User: How can a nanobody grip a site where small helix side chains and exposed backbone lie between hydrophobic patches and a few charges? The target is a nuclear transport factor 2 family protein from Frankiaceae.

Target: MAVFHSAATAAAGTGTDQLVHRLLAAVGGGNWDELSEILHPEFTITEPRSLPWGGVHIGIGSYITLMTAIVGMFDLDFRTEWLLRQGDRMILRATVTFTDRATGNNVAMPTVELFTISGGLLRASEVYFADTAALLALLPSAG

Starting nanobody: QVQLVESGGGLVQPGRSLRLSCAASGYLTPFLHFAWYRQAPGKQRELVASIDYRGRTDYADSVKGRFTISRDNGKNTVYLQMNSLKPEDTAVYYCNVEYSNYWGQGTQVTVSS

Predicted starting complex, target first:
């Protein structure tokens, strides 16, 4: 069952070059069981601290819960633009549209994710949204 | 990595009430959305009620006005209050975290004279 829309480019390549594309396909398709073949067991994702779900999330289980929560809050349109690799680092540039499922209000913004590879798997991700203030404005204020 | 355990099912007469509980454990966040589904013998599983992280609810037409979903984040528990039960409500009821593969094992509700 698909959990978000992603306009993925053709997945050609070898070895670890495809890990990010495989991650996006697996999460977008709701294929959570595949994540152990993509993510290191100690995989960490760091989200912008100003967001209610911000901070460091450790482990595949925490990642699944985080993504489940986010796709529950928003209908996501994740459009990848390019992916660059240097050594054990990869940089994903995308445009993500967040549509609040309750209100229909939306915002689109550039995003960057920095990935680290270790042991042939994605080990870490740091997430950067161009405009965390605009994303916060979609959410209900405290209480 | 999230476990869901339903309870509160049983055999009741038409017109009576039951309250189902769904206890969640594991890697939890307040932002999860929950739902109750049901499946009667020989039928497809159908959505009964949902509750989002803000407490906004939605219901299948067949249960509106009779069933109420609620959540207690302090106890990590989701409830389904089922009033004015009808034989058509007979099914196994499942708790689910929406947009996930997290499901409970189900609890049987039987409404019969």
């Amino acid at each position: 069952m698909a959990v978000f829309h992603s306009a993925a480019t053709a997945a050609a390549g070898t070895g670890t070059d495809q890990l990010v594309h495989r991650l996006l396909a697996a999460v977008g398709g709701g294929n959570w069981d595949e994540l152990s073949e993509i993510l290191h067991p100690e995989f960490t994702i760091t989200e912008p601290r100003s967001l209610p779900w911000g901070g460091v999330h450790i482990g595949i289980g925490s990642y699944i819960t985080l993504m489940t929560a986010i796709v529950g809050m928003f209908d996501l349109d994740f459009r990848t633009e390019w992916l660059l690799r240097q050594g054990d680092r990869m940089i994903l540039r995308a445009t993500v549209t967040f549509t609040d499922r309750a209100t229909g209000n939306n915002v689109a913004m550039p995003t960057v994710e920095l990935f680290t590879i270790s042991g042939g798997l994605l080990r870490a991700s740091e997430v950067y949204f161009a405009d965390t203030a605009a994303l916060l404005a979609l959410l209900p204020s405290a209480g | 990595q999230v476990q869901l355990v339903e309870s509160g099912g049983g055999l009741v007469q038409p017109g009576r009430s039951l309250r189902l509980s769904c206890a969640a454990s594991g890697y939890l966040t307040p932002f999860l959305h929950f739902a109750w589904y049901r499946q009667a013998p020989g039928k497809q599983r159908e959505l009964v009620a949902s509750i989002d992280y803000r407490g906004r609810t939605d219901y299948a037409d067949s249960v509106k006005g009779r069933f109420t979903i609620s959540r207690d984040n302090g106890k990590n528990t989701v409830y389904l209050q089922m009033n004015s039960l009808k034989p058509e409500d007979t099914a196994v009821y499942y708790c689910n975290v929406e947009y996930s593969n997290y499901w409970g094992q189900g609890t049987q509700v039987t409404v019969s004279s």

Advisor: It has to fit the nonpolar surface while leaving polar groups a partner or access to water. All structures and binding changes here come from computational prediction, with no laboratory measurement. Numbering is sequential along each chain and follows no antibody scheme.

User: Taking the start as the parent, meaning the best design so far, what does Tyr53Phe do?

Advisor: In CDR2, Tyr53 rests against the target's Met73. Predicted affinity decreases, so the parent stays. Phenylalanine still meets Met73, which suggests that the hydroxyl contributes something, though these contacts don't show what.

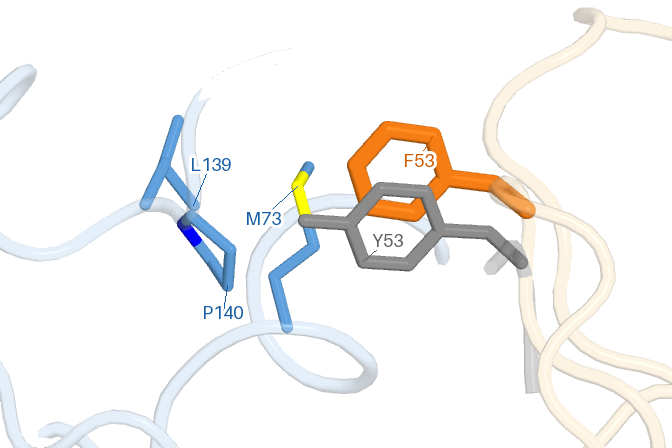
Tyr53Phe, with the old side chain gray, the new one orange, and target residues Met73, Leu139 and Pro140 blue. Each close-up shows one of several predicted models, with close polar atoms joined by dashes; the text goes by what most predictions agree on, which may be fewer bonds.

User: What about Val97Ile in CDR3?

Advisor: Val97 only grazes the target's Thr68. Predicted affinity is essentially unchanged, and the edit is dropped. Isoleucine makes the same marginal contact, so its extra carbon probably buries little surface.

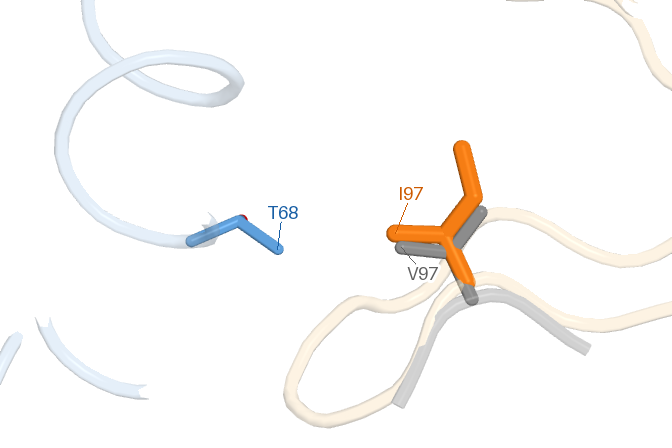
Val97Ile beside target Thr68.

User: And His33Arg in CDR1?

Advisor: His33 lies against the target's Gly72 and hydrogen-bonds to its backbone. Predicted affinity increases, making this the new parent. Arginine covers Gly72 without that bond, and nearby contacts shift. Binder Tyr27 trades its backbone hydrogen bond to target Thr65 for packing and a hydrogen bond with His57. Binder Leu28 gains target Thr65, while binder Leu32 leaves Thr65 and Thr68. The benefit may come from this resettling of the loop.

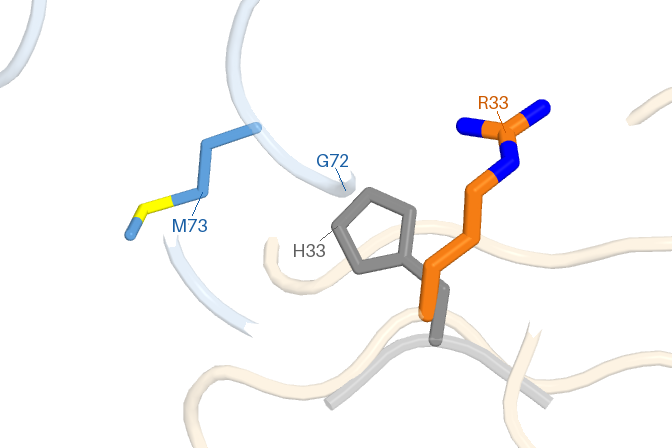
His33Arg with target Gly72 and Met73.

User: How does Tyr99Gln fare?

Advisor: Tyr99 in CDR3 contacts the target's Val71, Gly72 and Arg101, hydrogen-bonding to Arg101 and, through its backbone, to Trp32. Predicted affinity decreases sharply, so tyrosine stays. Of those partners, glutamine keeps only Val71. Binder Arg33 also ends up near the like-charged target Arg101, and binder Arg56 loses its salt bridge to target Asp100. A flexible amide apparently cannot replace the broad ring.

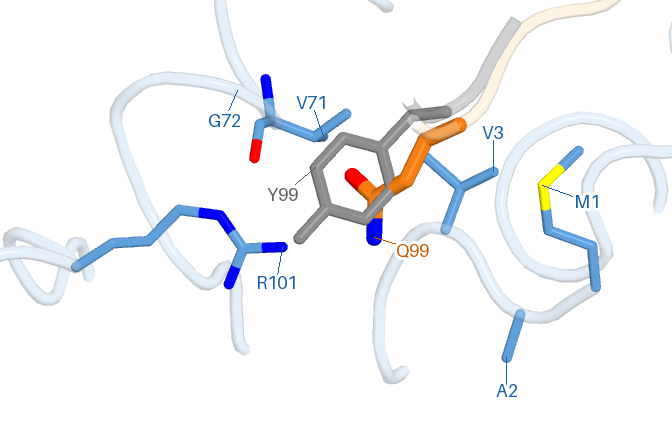
Tyr99Gln with target residues including Val71, Gly72 and Arg101.

User: What happens with Asn101Phe in the same loop?

Advisor: Binder Asn101 brushes the target's Trp32 and Asp33. The trial gives a large decrease in predicted affinity and is set aside. Phenylalanine does settle against Trp32, but the binder loses the Arg56 salt bridge and a hydrogen bond from Tyr102 to target Thr65. Accommodating the ring may disturb the surrounding fit.

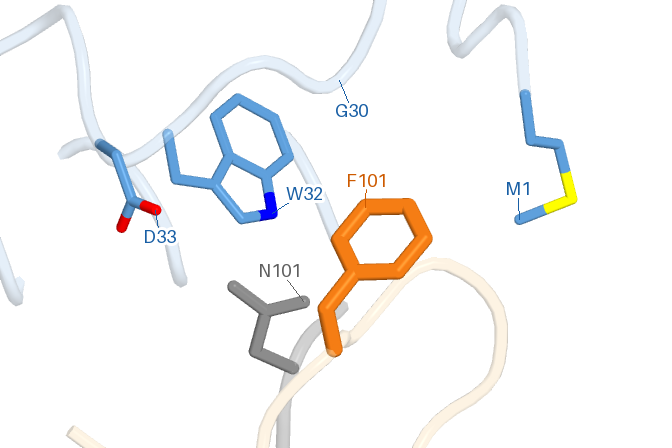
Asn101Phe near target Trp32 and Asp33.

User: Does Arg56Lys change anything?

Advisor: Arg56 in CDR2 pairs with the target's Asp100 and touches Ala102. Predicted affinity holds about level, and the parent is retained. Lysine keeps Ala102, which binder Arg54 now also touches, but forms no salt bridge. That charge pair therefore seems dispensable.

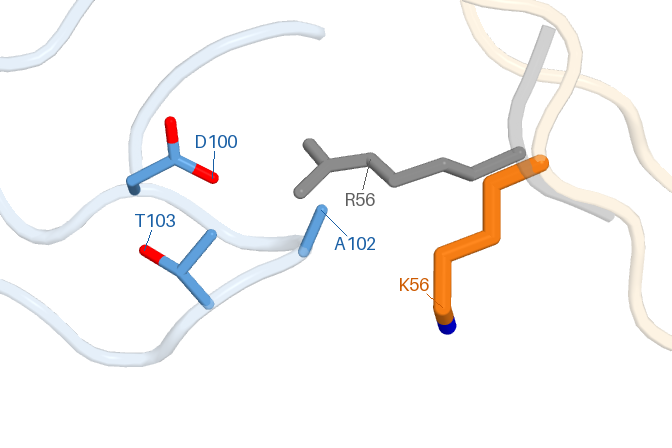
Arg56Lys with target Asp100, Ala102 and Thr103.

User: What comes of Thr29Val/Tyr102Thr?

Advisor: Thr29 in CDR1 has no lasting target contact, while Tyr102 in CDR3 hydrogen-bonds to the target's Thr65. Together the edits increase predicted affinity, and both enter the parent. Neither new residue steadily touches the target, but binder Phe31 gains contact with target Trp53. An indirect effect on loop shape is plausible, and neither edit can be credited alone.

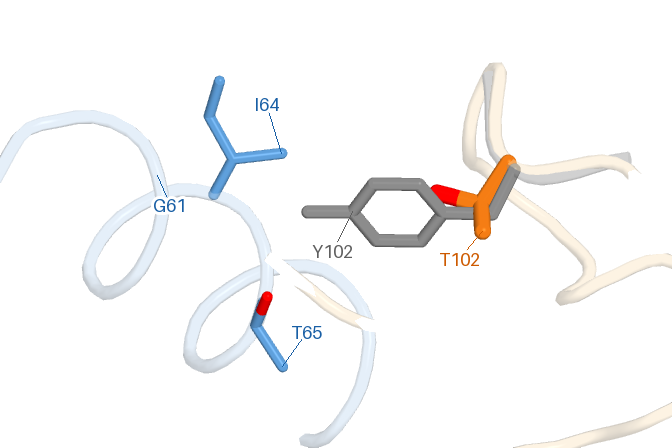
Tyr102Thr with target Gly61, Ile64 and Thr65.

User: And Leu32Gln/Ser100Phe?

Advisor: Leu32 in CDR1 sits on the target's Ala69, and Ser100 in CDR3 on its Thr68. Predicted affinity decreases, so neither is kept. Glutamine hydrogen-bonds to target Thr68 and the backbones of Thr65 and Ala69, and phenylalanine spans Ile64 and Thr68. However, binder Phe31 loses target Trp53, binder Tyr99 loses Gly72, and binder Arg33 presses against the positive Arg101. The new bonds may not repay those changes and the cost of stripping water from an amide.

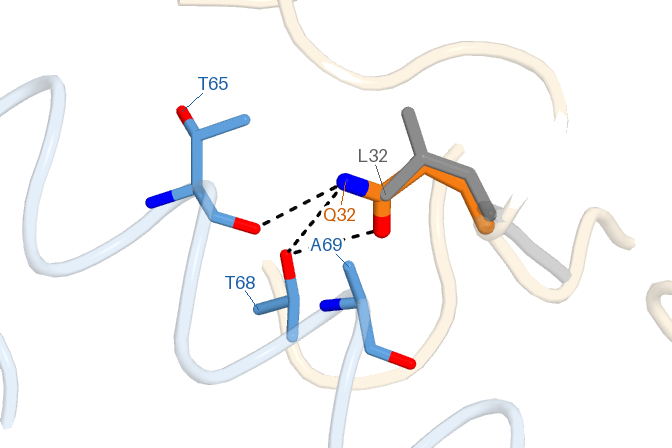
Leu32Gln with target Thr65, Thr68 and Ala69.

User: What does Leu28Ile/Arg56Gln do?

Advisor: Leu28 in CDR1 nestles among the target's His57, Thr65 and Leu66, and in this parent Arg56 touches just Ala102. Predicted affinity decreases greatly, and the pair is discarded. Glutamine keeps Ala102, but isoleucine holds only Leu66, and binder Phe31 loses target Trp53. Branching closer to the backbone may spoil the fit of CDR1, though the trial cannot separate the edits.

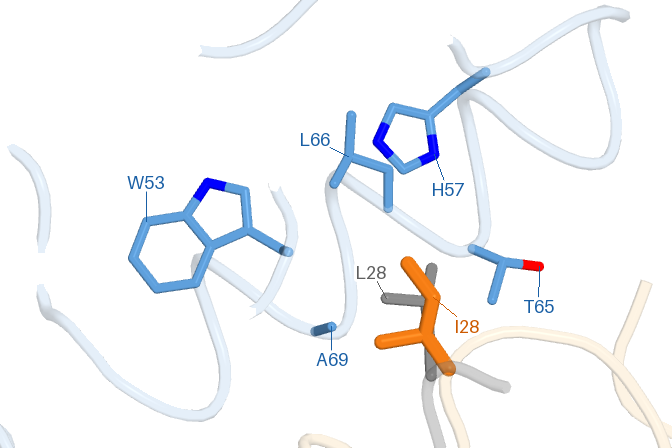
Leu28Ile amid target Trp53, His57, Thr65, Leu66 and Ala69.

User: How about Phe31Leu?

Advisor: This CDR1 ring lies on a hydrophobic patch formed by the target's Pro52, Trp53 and Met73. With leucine, predicted affinity increases, and the edit is carried forward. All three contacts persist, although binder Gln1 leaves target Gly61 and binder Tyr53 loses a hydrogen bond to Asp100. A smaller nonpolar side chain may fit the patch more comfortably, but the contacts alone don't explain the gain.

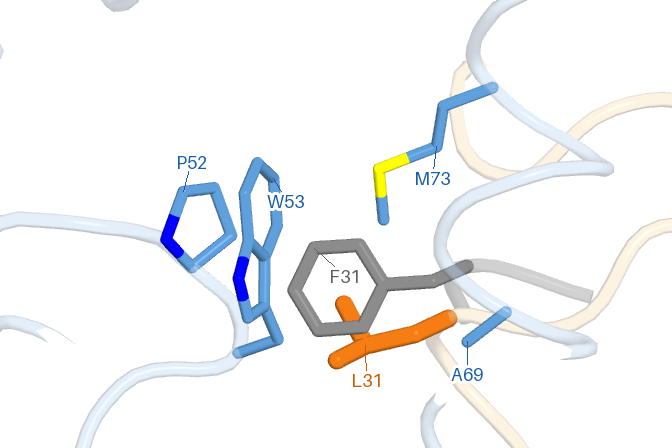
Phe31Leu with target Pro52, Trp53, Ala69 and Met73.

User: What is the effect of Arg33Val?

Advisor: Arg33 lies across the target's Gly72. The edit decreases predicted affinity, so arginine remains. Valine still touches Gly72, and binder Tyr53 regains its bond to target Asp100 as the Arg56 salt bridge, present in this parent, disappears. Since arginine also outranks histidine, its length or charge may help position the loop.

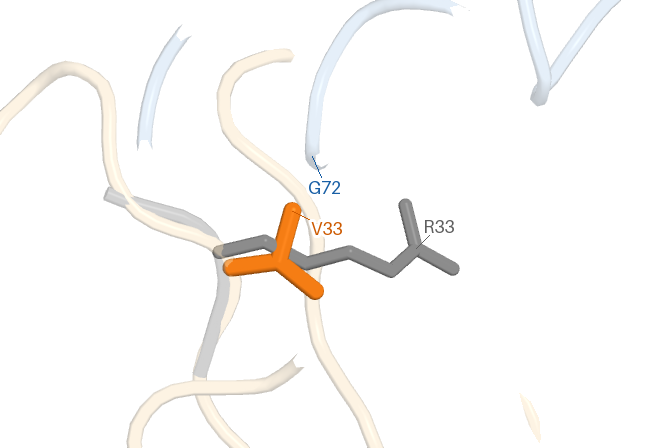
Arg33Val beside target Gly72.

User: And Leu28Ile/Tyr99Ser?

Advisor: Leu28 contacts the target's His57, Thr65 and Leu66, while Tyr99 covers Val71, Gly72 and Arg101, hydrogen-bonding to the last. A steep decrease in predicted affinity leaves the parent in place. Isoleucine exchanges His57 for Ala69, and serine makes only a backbone hydrogen bond to target Trp32. Losing the ring is a likely cause, as with Tyr99Gln, although isoleucine may contribute.

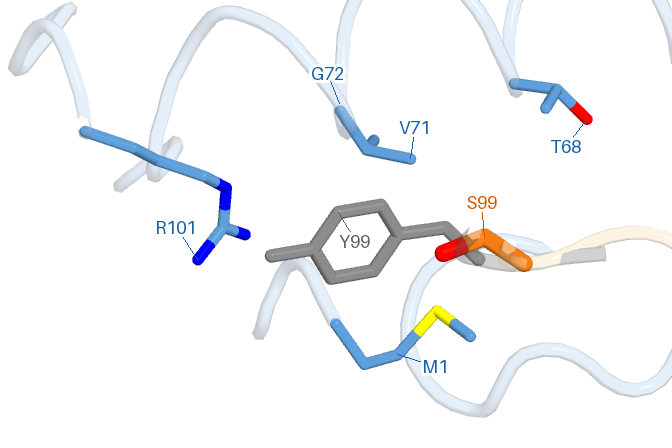
Tyr99Ser with target residues including Val71, Gly72 and Arg101.

User: How does Leu32Ser/Arg33Leu turn out?

Advisor: These CDR1 neighbors rest on the target's Ala69 and Gly72, respectively. Predicted affinity decreases markedly, and neither edit is adopted. Serine scarcely reaches Ala69, leucine keeps Gly72, and the binder's Arg56 salt bridge is lost. Reduced nonpolar cover on the helix may compound the removal of arginine.

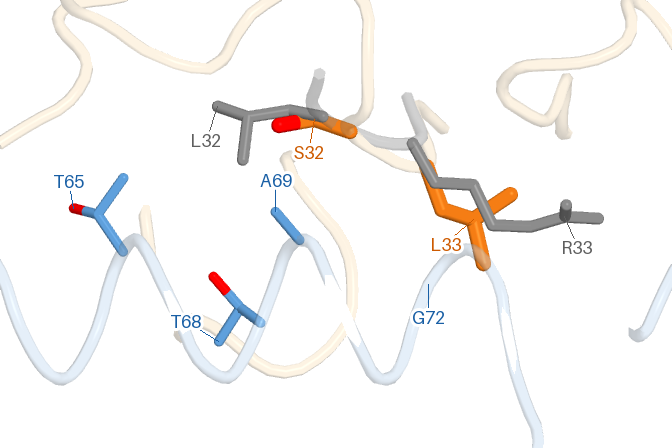
Leu32Ser/Arg33Leu with target Thr65, Thr68, Ala69 and Gly72.

User: What about Leu31Val/Leu32Ile?

Advisor: Leu31 meets the target's Pro52, Trp53 and Met73, and Leu32 meets Ala69. Here predicted affinity decreases by a wide margin, so both leucines stay. The binder cannot be placed reliably, leaving its new contacts unknown. Both replacements branch at the beta carbon, which might distort CDR1, but that is conjecture.

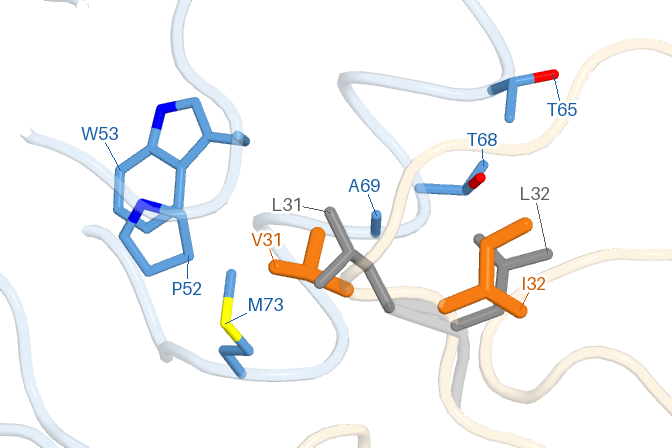
Leu31Val/Leu32Ile with target residues including Pro52, Trp53, Ala69 and Met73.

User: And Arg33Thr/Ser100Ile?

Advisor: Arg33 covers the target's Gly72, and Ser100 touches Thr68. Predicted affinity decreases strongly, and the parent stands. Threonine only skims Gly72, while isoleucine contacts target Ile64 and Thr68. Lost reach at binder position 33, added bulk at 100, or both could be responsible.

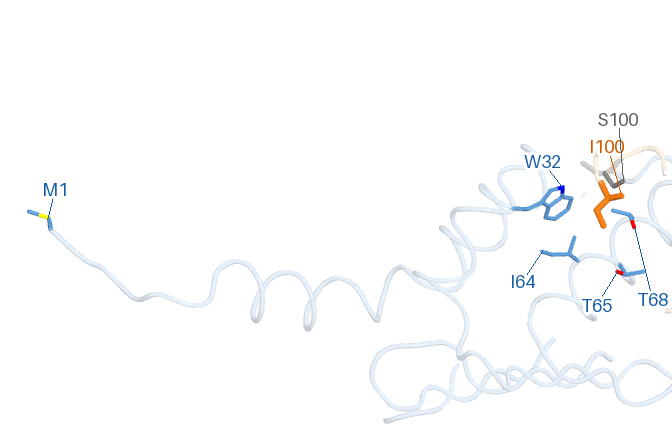
Ser100Ile with target residues including Ile64, Thr65 and Thr68.

User: Which design is best overall?

Advisor: The one carrying Thr29Val/Phe31Leu/His33Arg/Tyr102Thr. Its predicted affinity is far above that of the start, and its interface is modelled with confidence.

Final nanobody: QVQLVESGGGLVQPGRSLRLSCAASGYLVPLLRFAWYRQAPGKQRELVASIDYRGRTDYADSVKGRFTISRDNGKNTVYLQMNSLKPEDTAVYYCNVEYSNTWGQGTQVTVSS

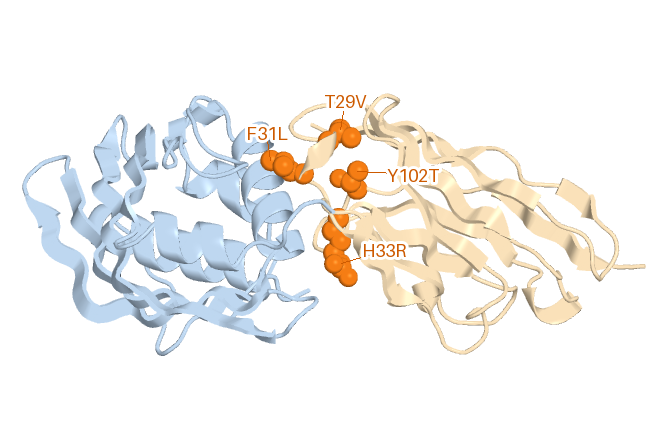
The final complex, with the target pale blue, the binder pale orange, and side chains that differ from the start as orange spheres.

User: So what does this target want from a binder?

Advisor: The predictions favor a closely fitting, largely nonpolar CDR1. Binder Tyr27 hydrogen-bonds to target His57, and leucines at 28 and 32 cover the helix around target Leu66 and Ala69, though these leucines are only varied in paired edits. At binder position 31, leucine is preferred to phenylalanine on the target's Pro52, Trp53 and Met73 patch. At 33, arginine is preferred to histidine or valine over Gly72.

They also favor tyrosine at binder position 99, against target Val71, Gly72 and Arg101, and at 53, against Met73. Position 56 accepts arginine or lysine, and valine at 29 with threonine at 102 is favored as a pair.

The predictions argue against removing the ring at 99 or placing phenylalanine at 101. Less certainly, because the edits come in pairs, they disfavor beta-branched residues at 28, 31 and 32, polar ones at 32, and bulk at 100. Extra contacts alone do not ensure higher predicted affinity, so each edit is best judged by how the whole interface responds.